# A nanobody against a bacterial transposon-transfer assisting protein

The site on this bacterial transposon-transfer assisting protein mixes nonpolar side chains with acids and amides, spread over helices and loops. A binder has to cover the greasy surface while leaving neighbouring polar groups either a partner or access to water.

Target sequence: MTKFTNDEMNLMCIYSAGSSRAGLMQKLTEMKKYLERDEVQLLELTEGALAKLGTMTDEEFGQLELYPDFDI

Starting nanobody: EVQLVESGGGLVQPGGSLTLSCAASGFISGTPPMAWYRQAPGKKRELVAGITSRGNTKYMDSVKGRFTISRDNAKNSVYLQMNSLRAEDTAVYYCATGFLRRTGDGEPEFIAVLWGQGTLVTVSS

Here is the predicted structure of the unmutated complex.
């Protein structure tokens, strides 16, 4: 089973409202286009999440429980 | 779609007060941390105040005791009460949401993911 880091889960939760796997990937891909050059951390995080989403089936995504941990 | 919309900016005299509001439209899972940033002309955007999911607050030193950040989770809104305003507080104020990440050396870092369009605050006599 694909494992997301806490940071990846938090990122996906911000964009995930009602989204399919493909929809979430589209939102993350669009956001990536607008990142400034000095936002390397967010870019790398986004690329990591996209790669992992790309390795899943839609069924696996549907079973994924997206729960954020925003307050550490 | 999640959008952040700031309001409440305007022209105010030194010593005056303003309340900035930031409403999140759309669905956000959970209660992410939120922050206010500001950017004066020719300067880098700087963090003014932040509030965690649990309601813990942080402020930049120059605004401590004058500004208060608060949130209304039922409305997905965050507020910045600005009192005792000074000319140096003049800036465009931006609302942001994102998440906290743990650093190796202690204090969590706020990673801003979504930004509002900004609201202008001008403090001038």
């Amino acid at each position: 089973m694909t494992k997301f880091t806490n940071d990846e889960m938090n990122l996906m939760c911000i964009y995930s409202a009602g989204s399919s796997r493909a929809g979430l990937m589209q939102k993350l891909t669009e956001m990536k286009k607008y990142l400034e050059r000095d936002e390397v951390q967010l870019l790398e995080l986004t690329e990591g999440a996209l790669a992992k989403l790309g390795t899943m089936t839609d069924e696996e995504f549907g079973q994924l429980e997206l729960y954020p941990d925003f307050d550490i | 779609e999640v959008q952040l919309v700031e309001s409440g900016g305007g022209l105010v005299q030194p010593g005056g007060s303003l309340t900035l509001s930031c409403a999140a439209s759309g669905f956000i899972s959970g209660t992410p941390p939120m922050a206010w940033y500001r950017q004066a002309p020719g300067k880098k955007r700087e963090l003014v105040a932040g509030i965690t999911s649990r309601g813990n607050t942080k402020y930049m030193d120059s605004v401590k005791g004058r500004f208060t950040i608060s949130r209304d989770n039922a409305k997905n809104s965050v507020y910045l009460q600005m009192n005792s305003l000074r000319a140096e507080d003049t800036a465009v104020y931006y609302c942001a949401t994102g998440f906290l990440r743990r650093t190796g050396d202690g204090e969590p870092e706020f990673i801003a993911v979504l930004w509002g369009q900004g609201t202008l605050v001008t403090v001038s006599s």

All structures and binding effects here are a prediction model's presumably reasonable guesses, not measurements. Residues are numbered sequentially along each chain, not by an antibody scheme. Each round modifies the incumbent, the best design so far, and is compared with it.

## CDR3 and the helical face

Round 1, F99T+I111L+V113L, is predicted to improve binding. In the binder's CDR3 loop, F99 lay against target D7, N10, L11, L45 and F70, whereas the smaller, polar T99 hydrogen-bonds to N10. Like the valine before it, binder L113 covers target L11 and I14, but its contact with Y15 becomes a backbone hydrogen bond. Position 111 remains peripheral. Elsewhere, binder R45 gains a salt bridge to target E39, and binder F27 leaves target A17. No replacement can be credited alone, and all three enter the new incumbent.

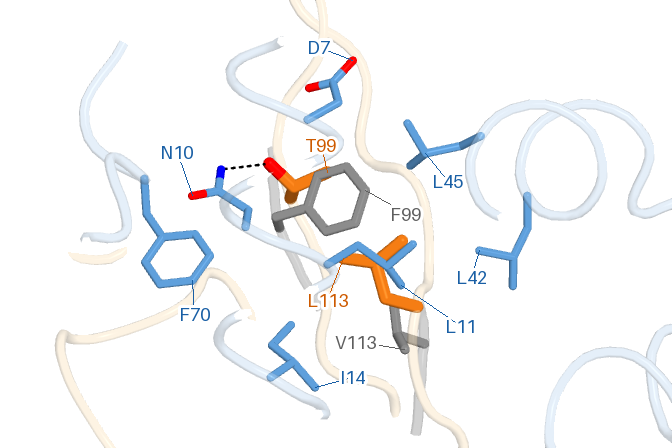
V113L and F99T beside target D7, N10, L11, I14 and F70, with old side chains gray, new ones orange and target residues blue. Dashes in these pictures mark polar contacts in a single prediction; the text counts only contacts that most of the models share.

In round 2, G30D+G98R+L113G is predicted to be strongly deleterious. Glycine removes the side chain covering target L11 and I14, while arginine adds bulk and charge near I14 and F70. Either could spoil a nonpolar fit, but the variant cannot be placed reliably, so this is inference.

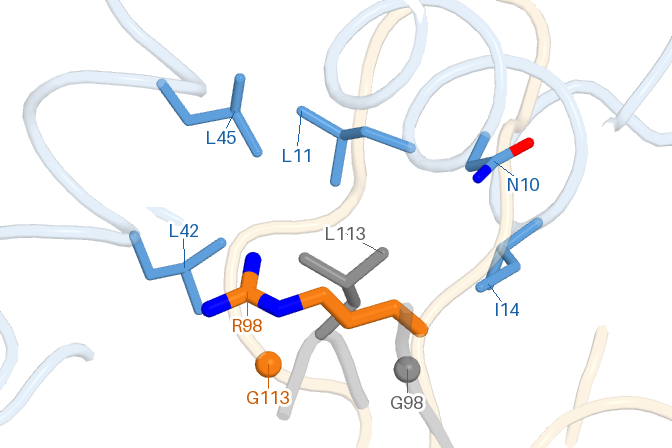
G98R and L113G, laid onto the incumbent's pose, near target N10, L11 and I14.

Round 3 tries P32F+R101M, and the modelled interaction gets much weaker. Binder R101 formed a salt bridge with target D7 and a hydrogen bond with Q41, which methionine is ill-equipped to reproduce. Phenylalanine also replaces a compact proline against target F70. With the new geometry uncertain, the effects cannot be separated.

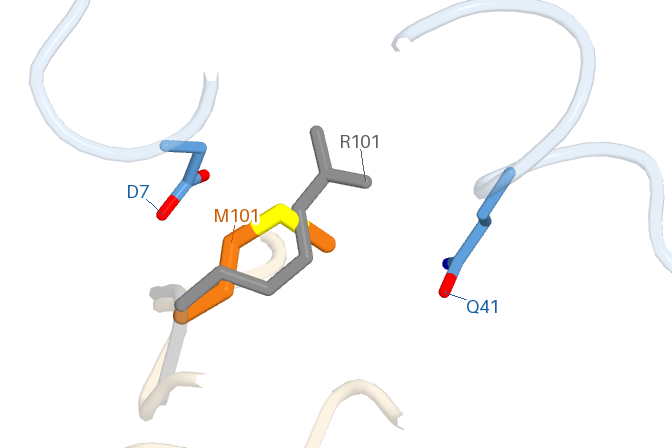
R101M with target D7 and Q41.

With G30S+L113V+L114D in round 4, predicted affinity decreases sharply. Binder L114 rested on target I14 and Y15, where an aspartate would have to shed water for little return. That is a plausible cause, though no dependable structure supports it.

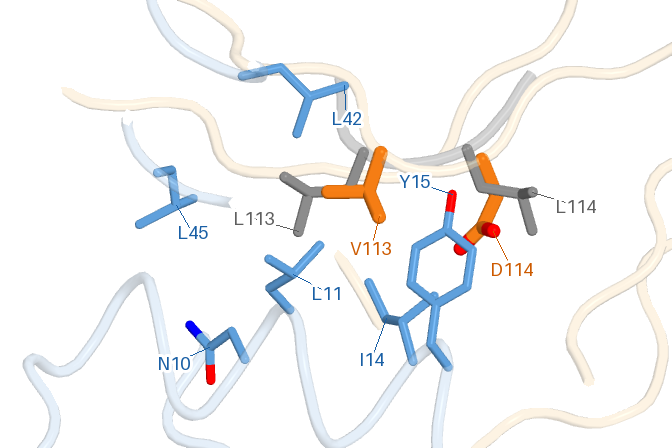
L113V and L114D, superimposed on the incumbent's pose, near target L11, I14 and Y15.

The round 5 variant, T31D+R54G+L113A, is predicted to bind far worse. Glycine cannot keep the salt bridge from binder R54 to target D71, and alanine offers target L11 and I14 much less surface than leucine does. The variant's placement is unresolved.

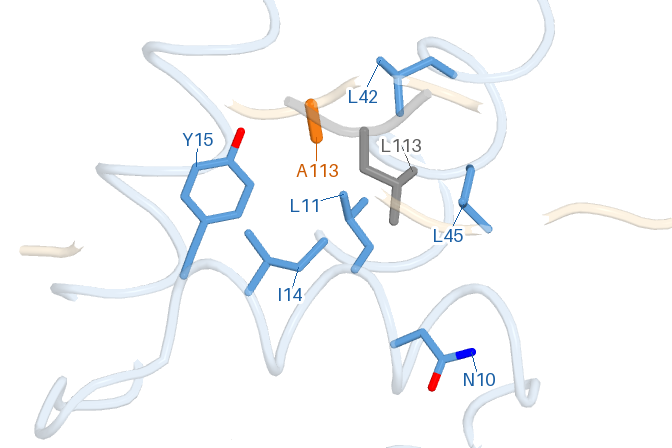
L113A among target L11, I14, Y15 and L42.

Round 6 brings I28T+A112K+L113R, which is predicted to impair binding severely. Binder A112 only grazed target L42, while L113 lay on target L11 and I14. Long, charged side chains probably suit this nonpolar patch poorly, although no clear binding mode emerges.

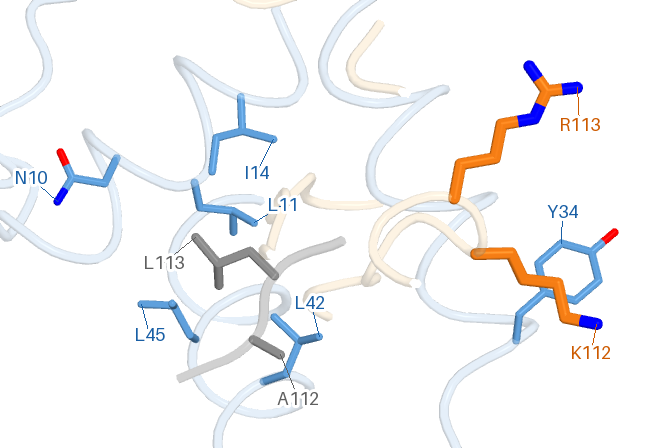
L113R and A112K, laid onto the incumbent's pose, near target L11, I14, Y34 and L42.

For R54S+P108R+L113T in round 7, the modelled interaction is much weaker. The replacements remove the arginine paired with target D71 and the proline against target I72, and put a hydroxyl where leucine met target L11 and I14. The new contacts are uncertain, but threonine may be too short and polar for that spot.

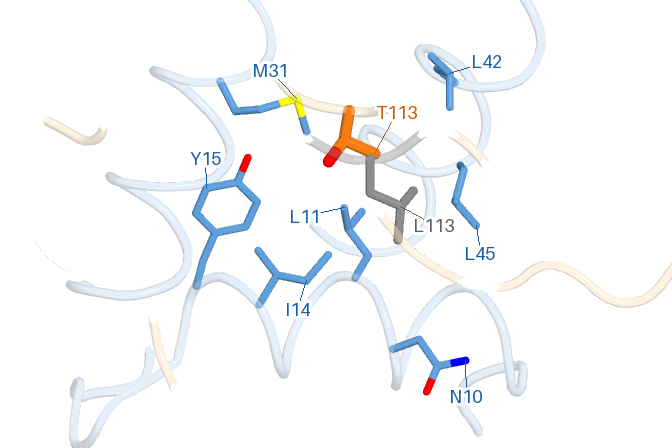
L113T with target L11, I14, Y15, M31 and L42.

Round 8, T99F+G104P+L113V, is predicted to be roughly neutral. Binder F99 trades the hydrogen bond to target N10 for broad contact with D7, N10, L11, I14 and F70. Binder V113 retains target L11, I14 and the backbone bond to Y15, and also reaches L42. Backbone hydrogen bonds appear at target F70 and D71, while the salt bridge to E39 and the hydrogen bond to Q41 disappear. Gains and losses seem to cancel, and the round 1 design remains the incumbent.

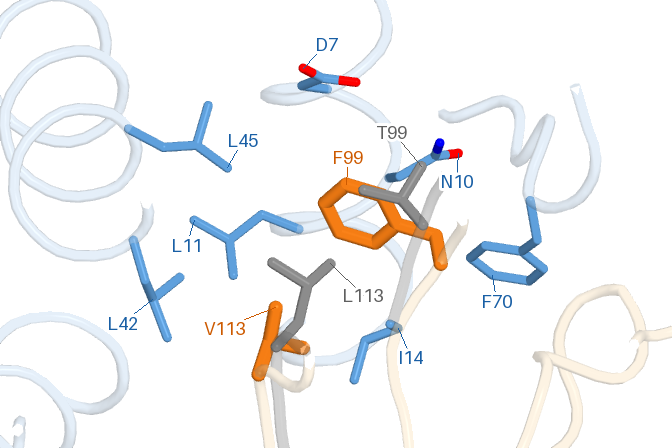
L113V and T99F against target D7, N10, L11, I14, L42 and F70.

## Where the target's helices and loops meet

In round 9, S29F+R54Y+R101Y is predicted to bind worse. Both binder arginines paired with target aspartates, R54 with D71 and R101 with D7, and tyrosine lacks their charge. Phenylalanine also replaces a small serine against target P68. Lost charge pairing may contribute, but the modelled arrangement is too uncertain to tell.

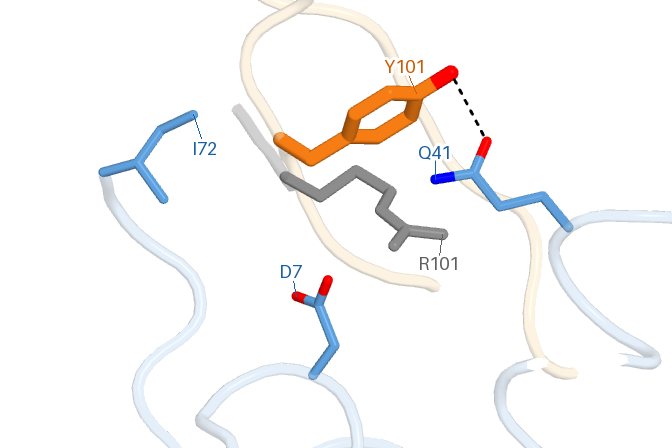
R101Y near target D7, Q41 and I72.

Round 10 combines R54G+L111F+L113A, and predicted affinity falls steeply. As in round 5, the binder gives up its partner for target D71 and most of a side chain over L11 and I14, and cannot be positioned with confidence. The shared replacements may be enough to explain this, so little is learned about phenylalanine near target Q41, L42 and L45.

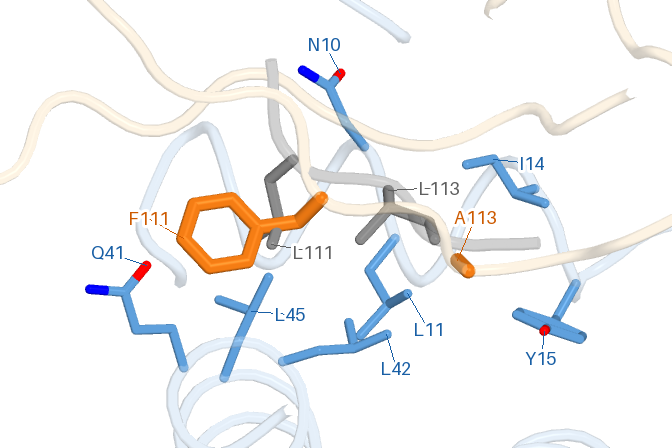
L113A and L111F beside target L11, I14, Q41, L42 and L45.

S29I+L111D+L114M, in round 11, is predicted to be highly deleterious. Aspartate brings charge near target L42 and L45, isoleucine adds bulk at target P68, and methionine reshapes the side chain that met target I14 and Y15. Any of these could matter, and there is no trustworthy complex to decide among them.

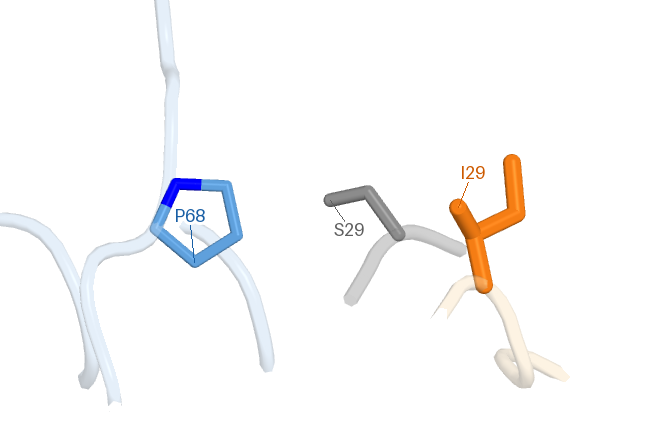
S29I, overlaid on the incumbent's pose, next to target P68.

Round 12 introduces S29D+G98N+T99S, and the modelled interaction weakens greatly. Serine keeps a hydroxyl like the one binder T99 offered target N10, so suspicion falls more on crowding at binder position 98, near target I14 and F70, or on new charge beside target P68. The variant's own contacts remain undetermined.

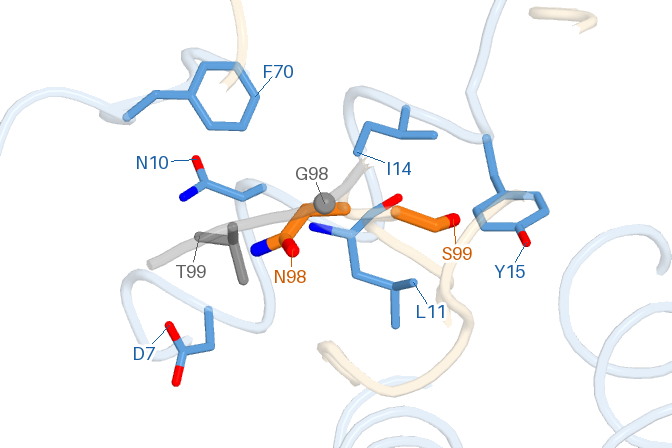
G98N and T99S, laid onto the incumbent's pose, near target D7, N10, I14 and F70.

## Along CDR3 and across to the other binder loops

Round 13, G104P+E109T, is predicted to be beneficial. Neither position touches the target steadily before or after, although binder L111 now settles against target Q41. Direct contacts do not explain the gain. Proline may stiffen the loop, and removing a glutamate may ease repulsion from an acidic target. Both replacements are carried forward.

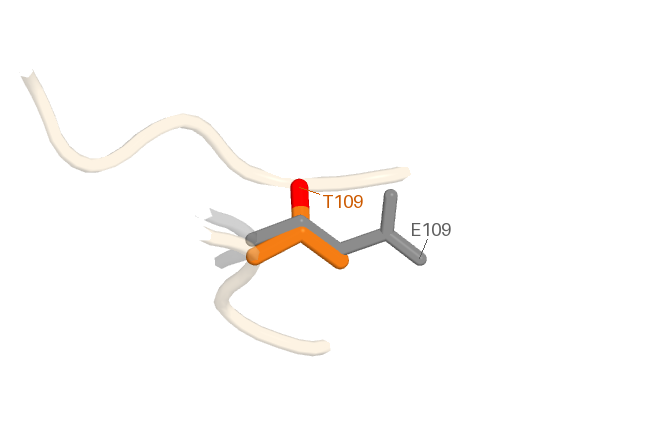
E109T, with no target residue close enough to be drawn.

With A112L+L113V in round 14, the nanobody is predicted to bind far worse. No reliable pose results. Valine at 113 kept its contacts with target L11 and I14 in round 8, which suggests that enlarging binder A112 beside target L42 is the problem, though that replacement is not tested alone.

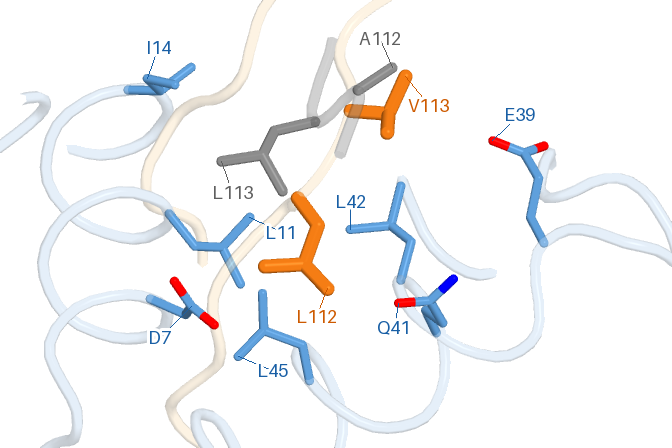
L113V and A112L, superimposed on the incumbent's pose, near target L11, I14, E39 and L42.

In round 15, I28Q+S53G+R54S increases predicted affinity. Binder positions 53 and 54 lose steady contact with the target, including the salt bridge to D71, and binder Q28 only brushes target L66. Binder S29 leaves target P68, and binder R101 lies less closely against target D7. Meanwhile the binder's N-terminus engages: E1 meets target A17 and forms a salt bridge with K27, and V2 makes a backbone-to-backbone hydrogen bond with target I14.

Releasing CDR2 may let the nanobody shift toward these contacts. Since the D71 salt bridge is dispensable here, the losses in rounds 5, 7, 9 and 10 more likely reflect their other replacements. This variant becomes the incumbent.

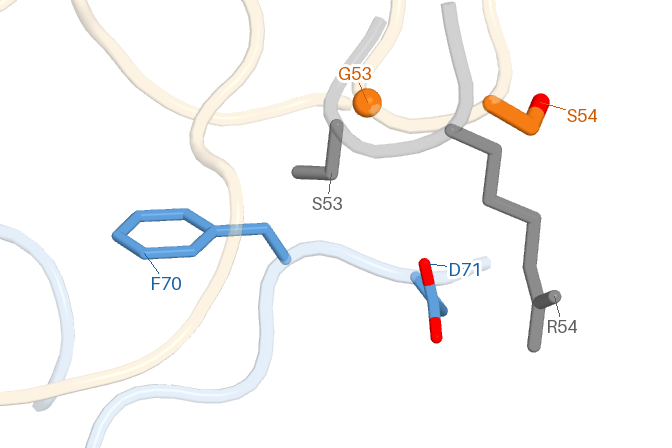
S53G and R54S near target F70 and D71.

Round 16, P32R+L100M+R102F, is predicted to impair binding greatly. Binder P32 lay against target F70, while L100 and R102 both leaned on target I72. Changing all three, and putting a flexible charged chain in place of proline, may disrupt the fit to this loop, although the new placement is unclear.

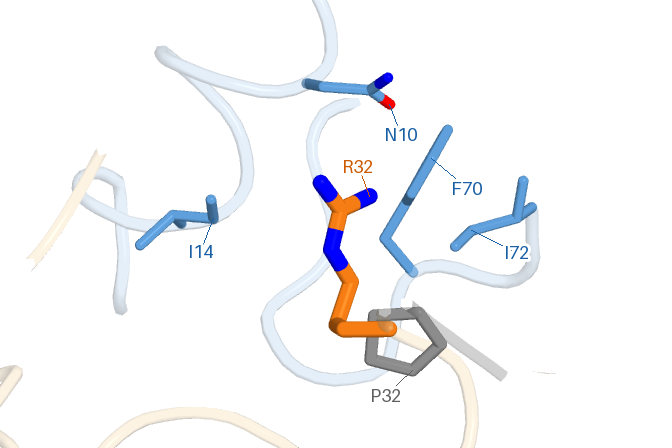
P32R with target N10, I14, F70 and I72.

For T99F+P108R+L113V in round 17, the modelled interaction gets much weaker. Binder F99 and V113 make much the same contacts as in round 8, and R108 hydrogen-bonds to the backbone of target I72. However, the hydrogen bonds from binder T99 to target D7 and N10 vanish, as do the contacts of binder E1, V2 and L111 noted earlier with target A17, I14 and Q41, respectively. The contrast with round 8 could reflect P108R or a changed incumbent that depends more on threonine. The variant is set aside.

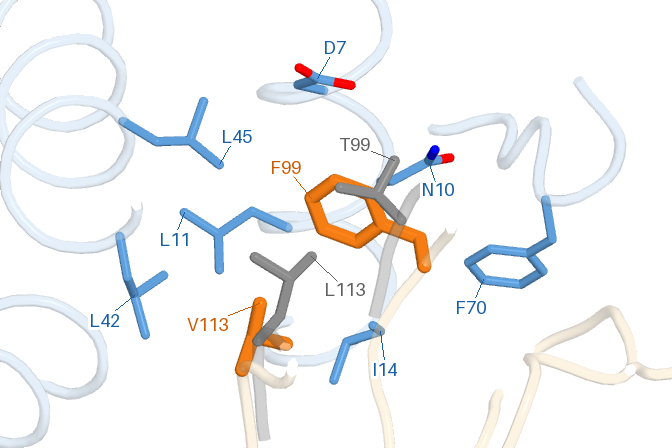
L113V and T99F beside target D7, N10, L11, I14, L42 and F70.

## The interface as a whole

The best design comes from round 15 and carries I28Q+S53G+R54S+T109 and P104 from round 13, along with T99, L111 and L113 from round 1. It is predicted to bind far better than the starting nanobody, with moderate confidence in the modelled interface.

Final nanobody: EVQLVESGGGLVQPGGSLTLSCAASGFQSGTPPMAWYRQAPGKKRELVAGITGSGNTKYMDSVKGRFTISRDNAKNSVYLQMNSLRAEDTAVYYCATGTLRRTPDGEPTFLALLWGQGTLVTVSS

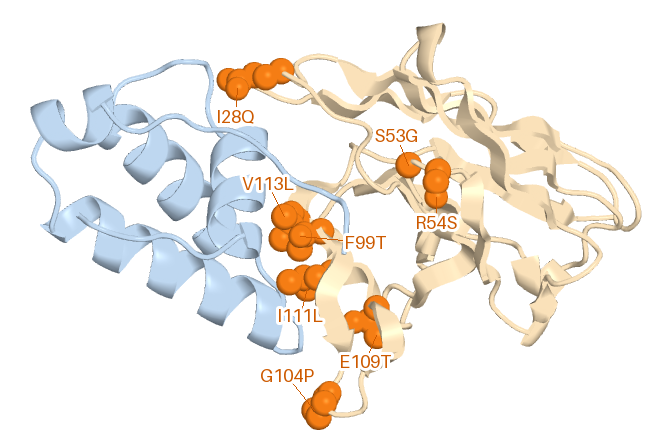
The whole final complex, with the target pale blue, the binder pale orange and side chains that differ from the start as orange spheres.

The predictions favor a nonpolar centre, with binder L113 and L114 covering target L11, I14 and Y15, and binder W115 against target L42. Beside it they favor polar partners: binder T99 for target D7 and N10, and R101 for D7 and Q41. Binder F27, P32 and P33 present rings to target F70, while L100 and R102 contact target I72. The framework adds salt bridges from E1, K44 and R45 to target K27, D38 and E39, respectively.

Because replacements always come in groups, advice on single positions is inferred. The predictions favor keeping binder positions 98 and 112 small, retaining P32 and R101, and avoiding charge at 111 to 114. Position 113 appears to need a branched hydrocarbon side chain, with valine tolerated in some settings; every variant with a tiny or polar residue there is predicted to bind far worse.